Designing a minibinder against 4a-hydroxytetrahydrobiopterin dehydratase

The binder covers a mostly helical surface of 4a-hydroxytetrahydrobiopterin dehydratase from Oleispira antarctica. The target's N-terminal segment and two later helical stretches form a hydrophobic patch with charged edges, which the 78-residue binder meets mainly with its first and fourth helices.

Target sequence: MRTINLYKELIMSCDAKKLDNLTSEDIPEGWKIKEVTGIGQLVKEFKFKNFVTAMHFSNEIAELAELHNHHPMIISEWGKVTLYWWTHTAKGVSALDIKLAQLSDELSTS

Starting binder: NLSREDRRYLYRQLFDALKLEKAGKVAESERKLVETFAELRKRDPDKAPIVDRYLAALENGTRAEQDAALLDAMKAIV

Co-folded model of the target and the binder:
């Protein structure tokens, strides 16, 4: 797992601290902050042709989450996947959540 | 400088190489990495030195040189 370990080392250099004063400039395009029980979460809906392509994307996000040892909420529906990224221990959105939101965008086919 | 589309494509390729390594397909993963960084070099010529160090390290470098060069090359995509 040599390349994976180097990749994880690269990601660990990113700031994982809670971001206290998030602005629209901090939020990746198409994402928004949604408060759930007082905890801010990065949320985005991704559109697909059907359920199979939605599930394929969800499975790739699951692999991304395992690679980073950090997991989102994933809601898969016919033609749509909704992703929620946050850091429970930080009680909100961290720089890691923003990075993972960006990488989620990179894995989407459109 | 990479466009958003170029960054998306290159990250997808890197991600696929990581999946191949996790599946135990080490040689196939390395080939995918070489292809990915060759494409980086093509799309962003300013990154040619980073890519060339990685390729040279694969052929003639120590493990430490290979790891350092690979890390630097991945930084350009991630």
């Amino acid at each position: 797992m040599r390349t994976i370990n180097l990749y994880k080392e690269l990601i660990m250099s990113c700031d994982a601290k809670k971001l206290d004063n998030l602005t629209s400039e901090d939020i990746p395009e198409g994402w928004k902050i949604k408060e759930v029980t007082g905890i801010g979460q990065l949320v985005k809906e991704f559109k697909f042709k059907n359920f199979v392509t939605a599930m394929h994307f969800s499975n790739e996000i699951a692999e991304l989450a395992e690679l980073h040892n950090h997991h989102p909420m994933i809601i898969s529906e016919w033609g749509k996947v909704t992703l929620y990224w946050w850091t429970h221990t930080a009680k909100g959105v961290s720089a890691l959540d923003i990075k993972l939101a960006q990488l989620s965008d990179e894995l989407s086919t459109s | 400088n990479l466009s958003r589309e170029d960054r998306r494509y290159l990250y997808r390729q890197l991600f696929d190489a990581l999946k191949l390594e996790k599946a135990g397909k080490v040689a196939e993963s390395e080939r995918k990495l070489v292809e990915t960084f060759a494409e980086l070099r093509k799309r962003d010529p300013d990154k040619a030195p980073i890519v060339d160090r990685y390729l040279a390290a694969l052929e003639n470098g120590t493990r430490a040189e290979q790891d350092a060069a690979l890390l630097d090359a991945m930084k350009a995509i991630v």

All structures and binding effects here are computed, and none has been tested experimentally. Each mutant is built on the running best and compared with it, beginning with the starting binder. Mutations always refer to the binder.

1. Leu14Ile with Glu21Tyr makes the modelled interaction much weaker. Binder Glu21 hydrogen-bonds to the backbone of target Arg2, Thr3 and Ile4, and to the Thr3 side chain. Tyrosine still rests there but makes none of these bonds, probably the main cost. Position 14 only loses a faint contact with target Tyr7.

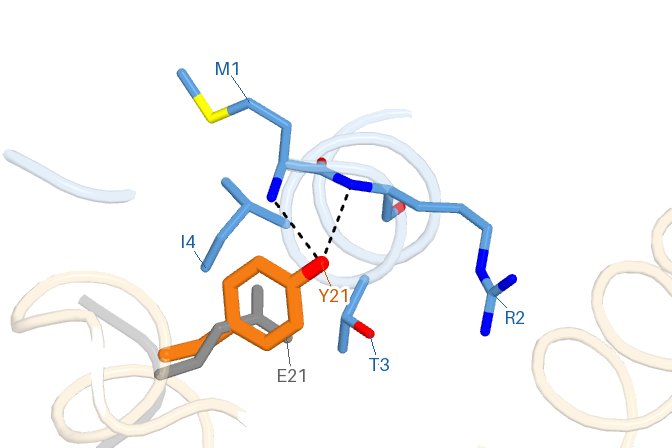
Glu21Tyr beside target Met1, Arg2, Thr3 and Ile4, with the old side chain gray, the new one orange and target residues blue. Only one of the repeated predictions is pictured each time, with dashes for its possible hydrogen bonds; the description keeps to bonds found in a majority of the models.

2. Arg7Asn with Lys75Tyr leaves the modelled interaction about the same. Either residue at position 7 just grazes target Glu106, and Tyr75 leans on target Leu10 as the lysine does. The starting binder remains the running best.

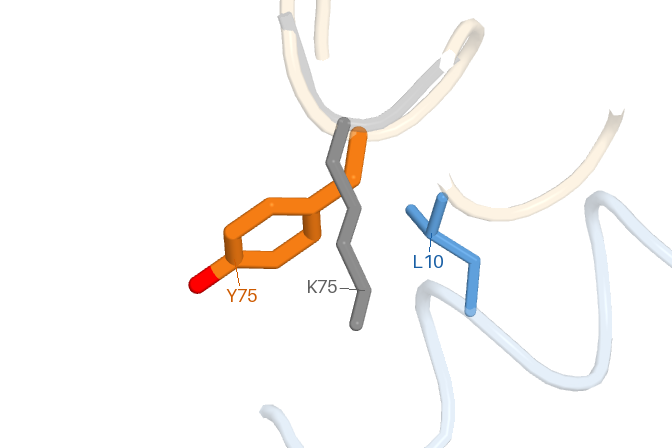
Lys75Tyr beside target Leu10.

3. With Arg4Gln and Arg12Gly, the modelled interaction gets weaker. Binder Arg4 gives up a salt bridge to target Glu29. Arg12 gives up one to target Glu60, along with packing and a backbone hydrogen bond at target Leu107. Either loss could matter, and glycine may also loosen the helix.

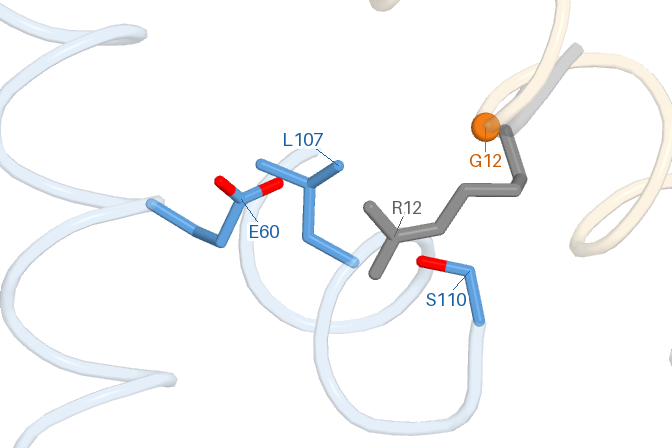
Arg12Gly with target Glu60, Leu107 and Ser110.

4. Glu21Val plus Gln66Glu sharply weakens the modelled interaction. Valine touches target Ile4, but its side chain cannot hydrogen-bond to the target's N-terminal segment. Glu66 also drops the glutamine's hydrogen bond to target Arg2, despite its complementary charge, so both helices lose polar contacts here.

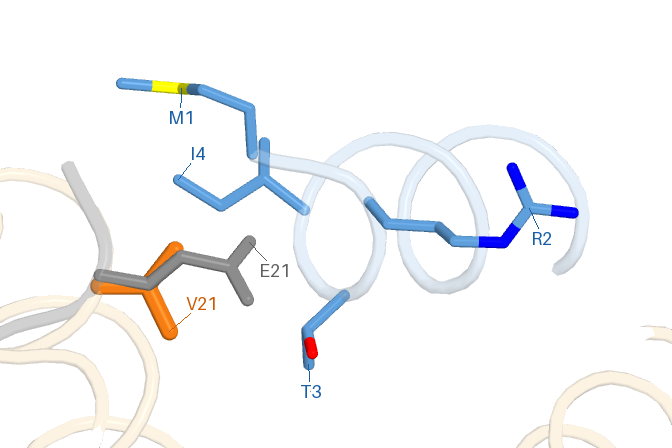
Glu21Val with target Met1, Arg2, Thr3 and Ile4.

5. Arg12His and Leu33Asn give a weaker modelled interaction. Histidine still reaches target Glu60 and Leu107, but the salt bridge becomes a hydrogen bond and the bond to the Leu107 backbone disappears. Asn33 largely loses the leucine's contact with target Thr3. Arginine's length and charge seem useful, though neither mutation is tested alone.

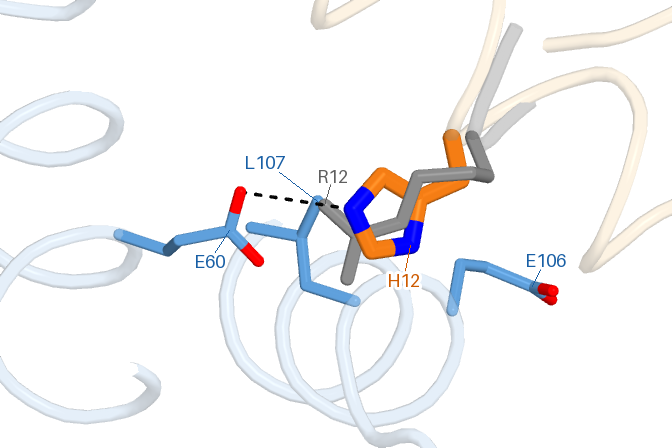
Arg12His near target Glu60, Glu106 and Leu107.

6. Leu71Arg with Met74Arg makes the modelled interaction far weaker, and the binder cannot be placed reliably. The original side chains cover target Leu6, Tyr7 and Leu10. Putting positive charges against this nonpolar surface is a plausible cause.

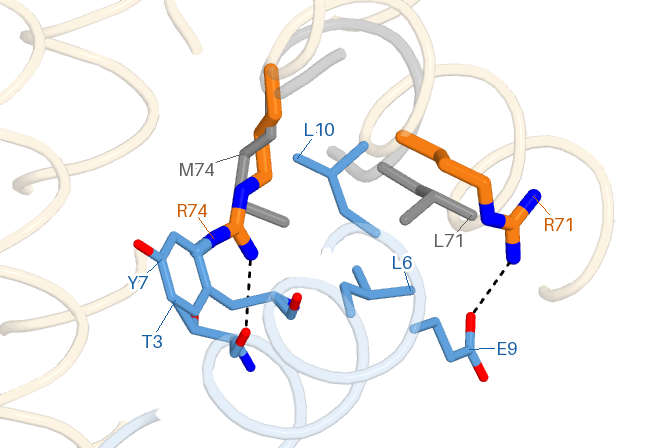
Leu71Arg and Met74Arg with target Thr3, Leu6, Tyr7, Glu9 and Leu10.

7. Asp67Ala with Lys75Leu also greatly weakens the modelled interaction, leaving the binding mode uncertain. Binder Asp67 forms a salt bridge with target Arg2 and touches target Leu6. Alanine cannot form that bridge, whereas leucine at 75 ought to suit target Leu10, so suspicion falls mainly on position 67.

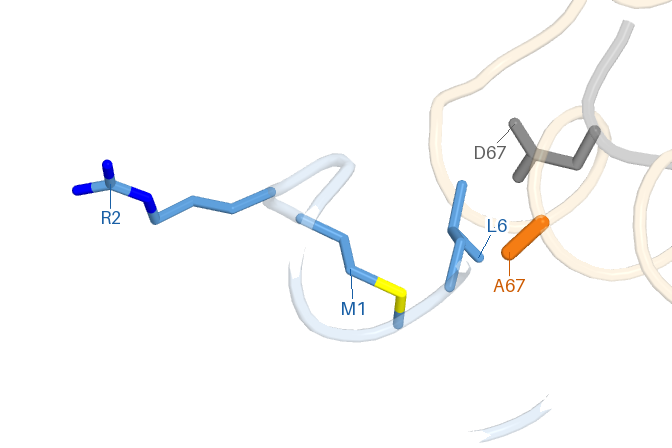
Asp67Ala near target Met1, Arg2 and Leu6.

8. Under Glu21Asp and Asp67Pro, the modelled interaction becomes much weaker. Asp21 pairs with target Arg2 but loses the glutamate's hydrogen bonds, perhaps because it is shorter. Pro67 makes no lasting contact and may distort the fourth helix. The whole binder shifts, pulling its Tyr11 off target Tyr7 and Leu107.

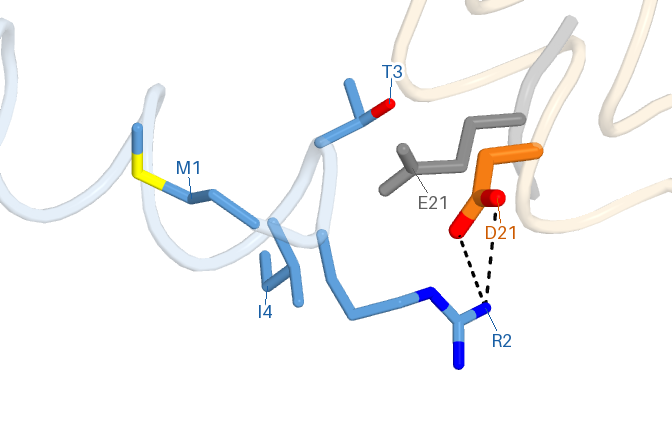
Glu21Asp with target Met1, Arg2, Thr3 and Ile4.

9. Leu18Met with Leu71Met makes the modelled interaction stronger. Position 18 keeps target Ile4 and Tyr7 while trading Thr3 for Leu67. Position 71 moves from target Leu10 to Leu6 and Glu9, and binder Leu14 settles against target Tyr7. Flexible, unbranched methionines may fit this surface more closely. Both are carried forward in the new running best.

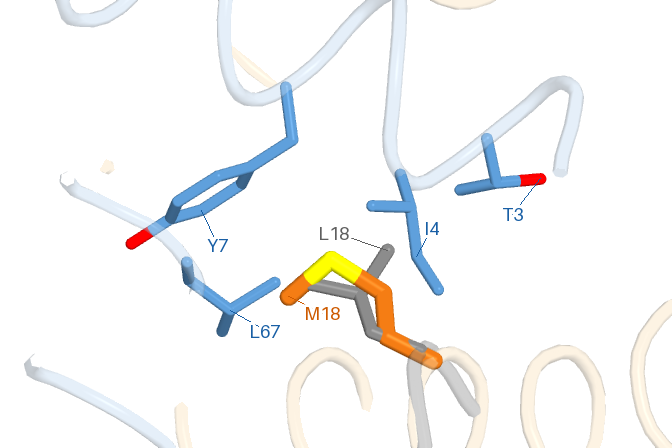
Leu18Met among target Thr3, Ile4, Tyr7 and Leu67.

10. Asp67Leu with Met71Tyr leaves the modelled interaction much weaker. Both new side chains touch target Leu6, and the tyrosine also meets Leu10. However, the salt bridge to target Arg2 is gone, as is binder Glu21's bond to the target Thr3 side chain. Hydrophobic contact apparently cannot make up for them.

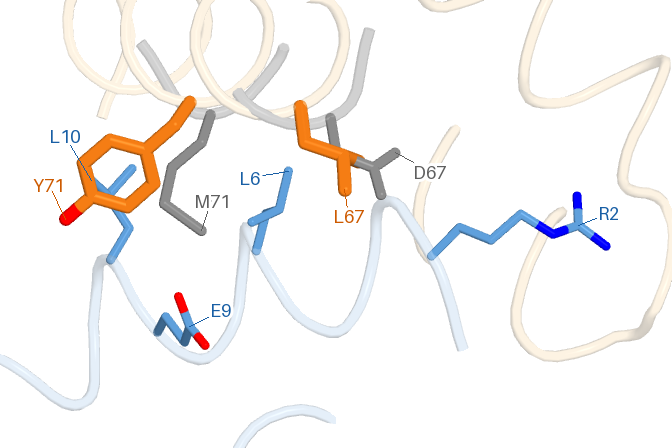
Asp67Leu and Met71Tyr with target Arg2, Leu6, Glu9 and Leu10.

11. Met18Ile and Asp67Val weaken the modelled interaction greatly. Isoleucine retains target Ile4 and Tyr7 but no longer reaches target Leu67. Valine touches target Met1 and Leu6 without pairing with Arg2, and binder Glu21 loses its bond to the Arg2 backbone. The missing aspartate is again a likely contributor.

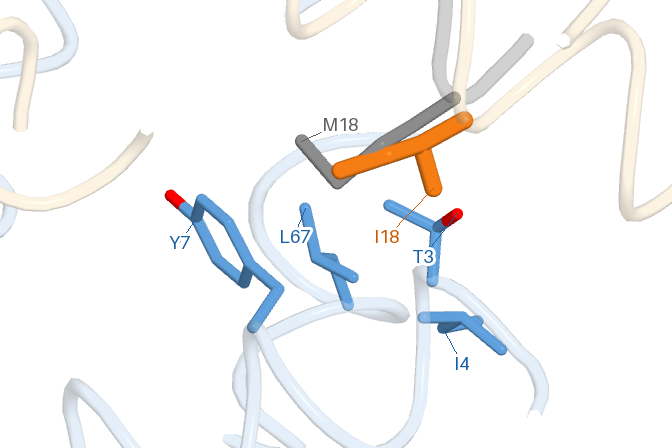
Met18Ile among target Thr3, Ile4, Tyr7 and Leu67.

12. With Glu21Ser and Lys75Trp, the modelled interaction is far weaker. Serine bonds to the backbone of target Met1 in place of the glutamate's network across Arg2, Thr3 and Ile4. Tryptophan preserves the contact with target Leu10, so position 21 is the likelier culprit.

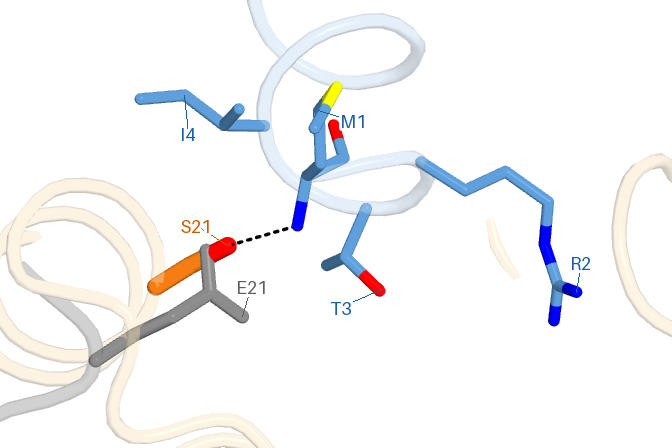
Glu21Ser with target Met1, Arg2, Thr3 and Ile4.

13. Leu70Ala with Lys75Met strengthens the modelled interaction. Alanine leaves target Thr3 and only brushes Leu6, while methionine keeps the contact with target Leu10. The contacts alone do not explain the gain, though less crowding at 70 or an uncharged neighbour for Leu10 could help. Both mutations join the running best.

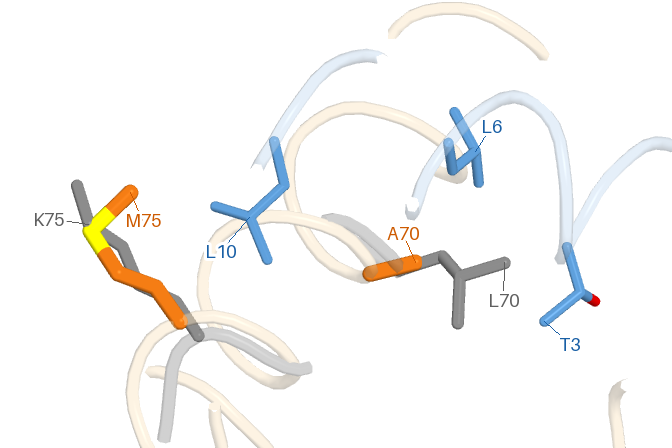
Leu70Ala and Lys75Met with target Thr3, Leu6 and Leu10.

14. Tyr11Gly with Met75Arg produces a much weaker modelled interaction. The binder's tyrosine lies against target Tyr7, Leu103, Glu106 and Leu107 and hydrogen-bonds to Tyr7, whereas glycine leaves that space empty. Arg75 also comes away from target Leu10. Lost packing on both helices probably accounts for the drop.

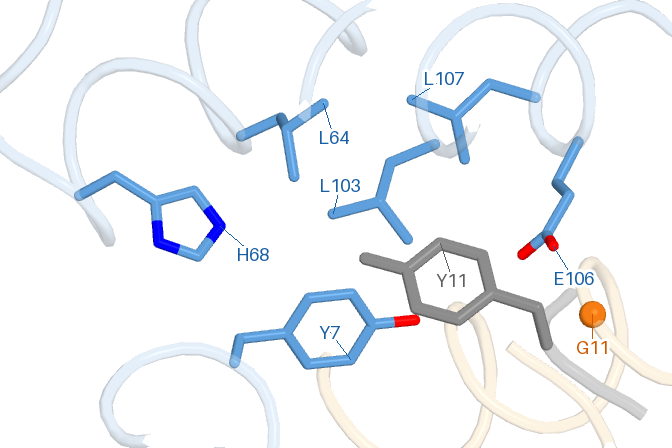
Tyr11Gly amid target Tyr7, Leu64, His68, Leu103, Glu106 and Leu107.

15. Tyr11Phe with Met71Phe leaves the modelled interaction essentially unchanged. Phe11 keeps the tyrosine's packing without its hydrogen bond, suggesting that the ring matters more than the hydroxyl. Phe71 retains target Glu9 and Leu10, which the methionine touches in the running best, but loses Leu6. Neither mutation is kept.

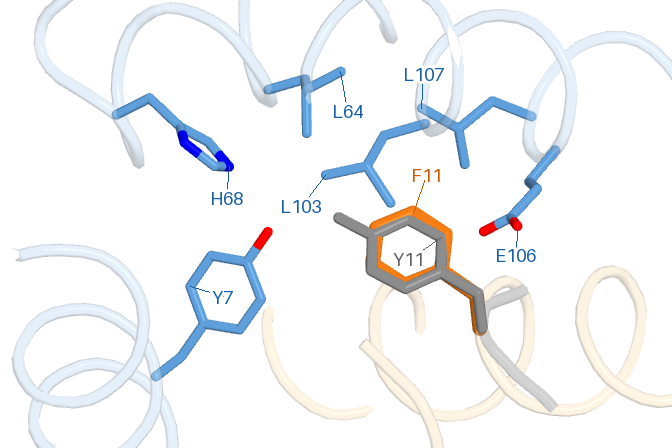
Tyr11Phe amid target Tyr7, Leu64, His68, Leu103, Glu106 and Leu107.

16. Met18Lys with Arg63Met makes the modelled interaction far weaker, with no dependable placement of the binder. Lysine puts a charge where methionine meets target Ile4, Tyr7 and Leu67, a likely penalty. Replacing binder Arg63 removes a like charge beside target Arg2, but any benefit is hidden in this pairing.

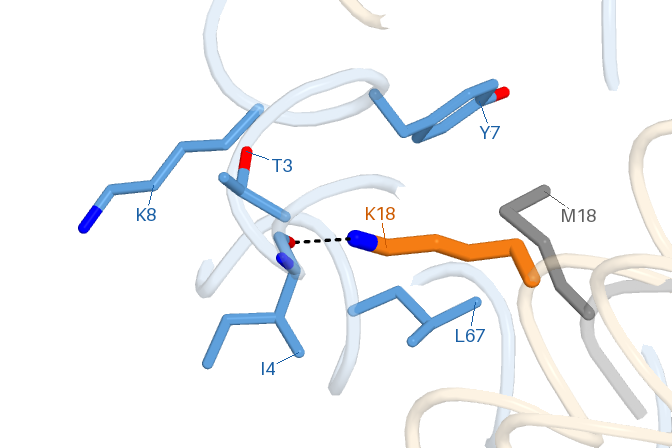
Met18Lys among target Thr3, Ile4, Tyr7, Lys8 and Leu67.

The best design overall is mutant 13, carrying Leu18Met, Leu70Ala, Leu71Met and Lys75Met. Its modelled interaction is much stronger than the starting binder's, and its interface is predicted with confidence.

Final binder: NLSREDRRYLYRQLFDAMKLEKAGKVAESERKLVETFAELRKRDPDKAPIVDRYLAALENGTRAEQDAAAMDAMMAIV

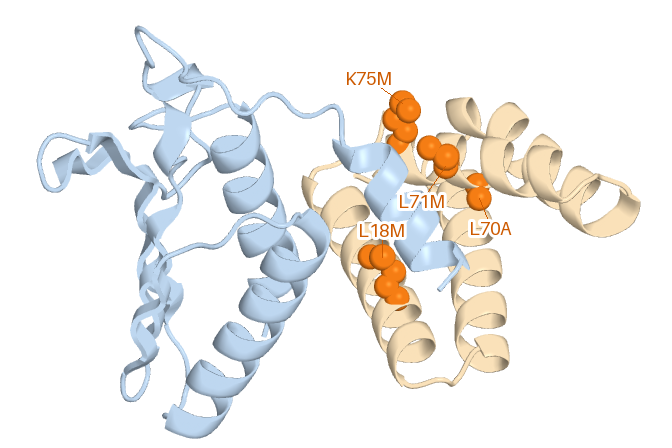
The final complex, with the target pale blue, the binder pale orange and side chains that differ from the start shown as orange spheres.

The predictions favor a binder that combines polar anchors with a closely fitted hydrophobic face, although mutations always come in pairs, so individual roles are inferred. The clearest anchors are binder Glu21, bonding to the target's N-terminal backbone, and binder Asp67, pairing with target Arg2. Every mutant that replaces either has a much weaker modelled interaction. Arginine at binder position 12 also appears preferred for linking target Glu60 and Leu107.

On the hydrophobic face, the models favor an aromatic ring at binder position 11 and methionine at 18, around target Tyr7. Binder Phe15, never varied, covers target Leu64, Leu67 and Leu107 nearby. Along target Leu6 and Leu10, they favor nonpolar side chains at binder positions 71, 74 and 75, with methionine at each and a small alanine at 70 in the best design. The changes to avoid are charges at 18, 71 or 74, glycine at 11 or 12, and any trade of the acidic anchors for hydrophobic contact.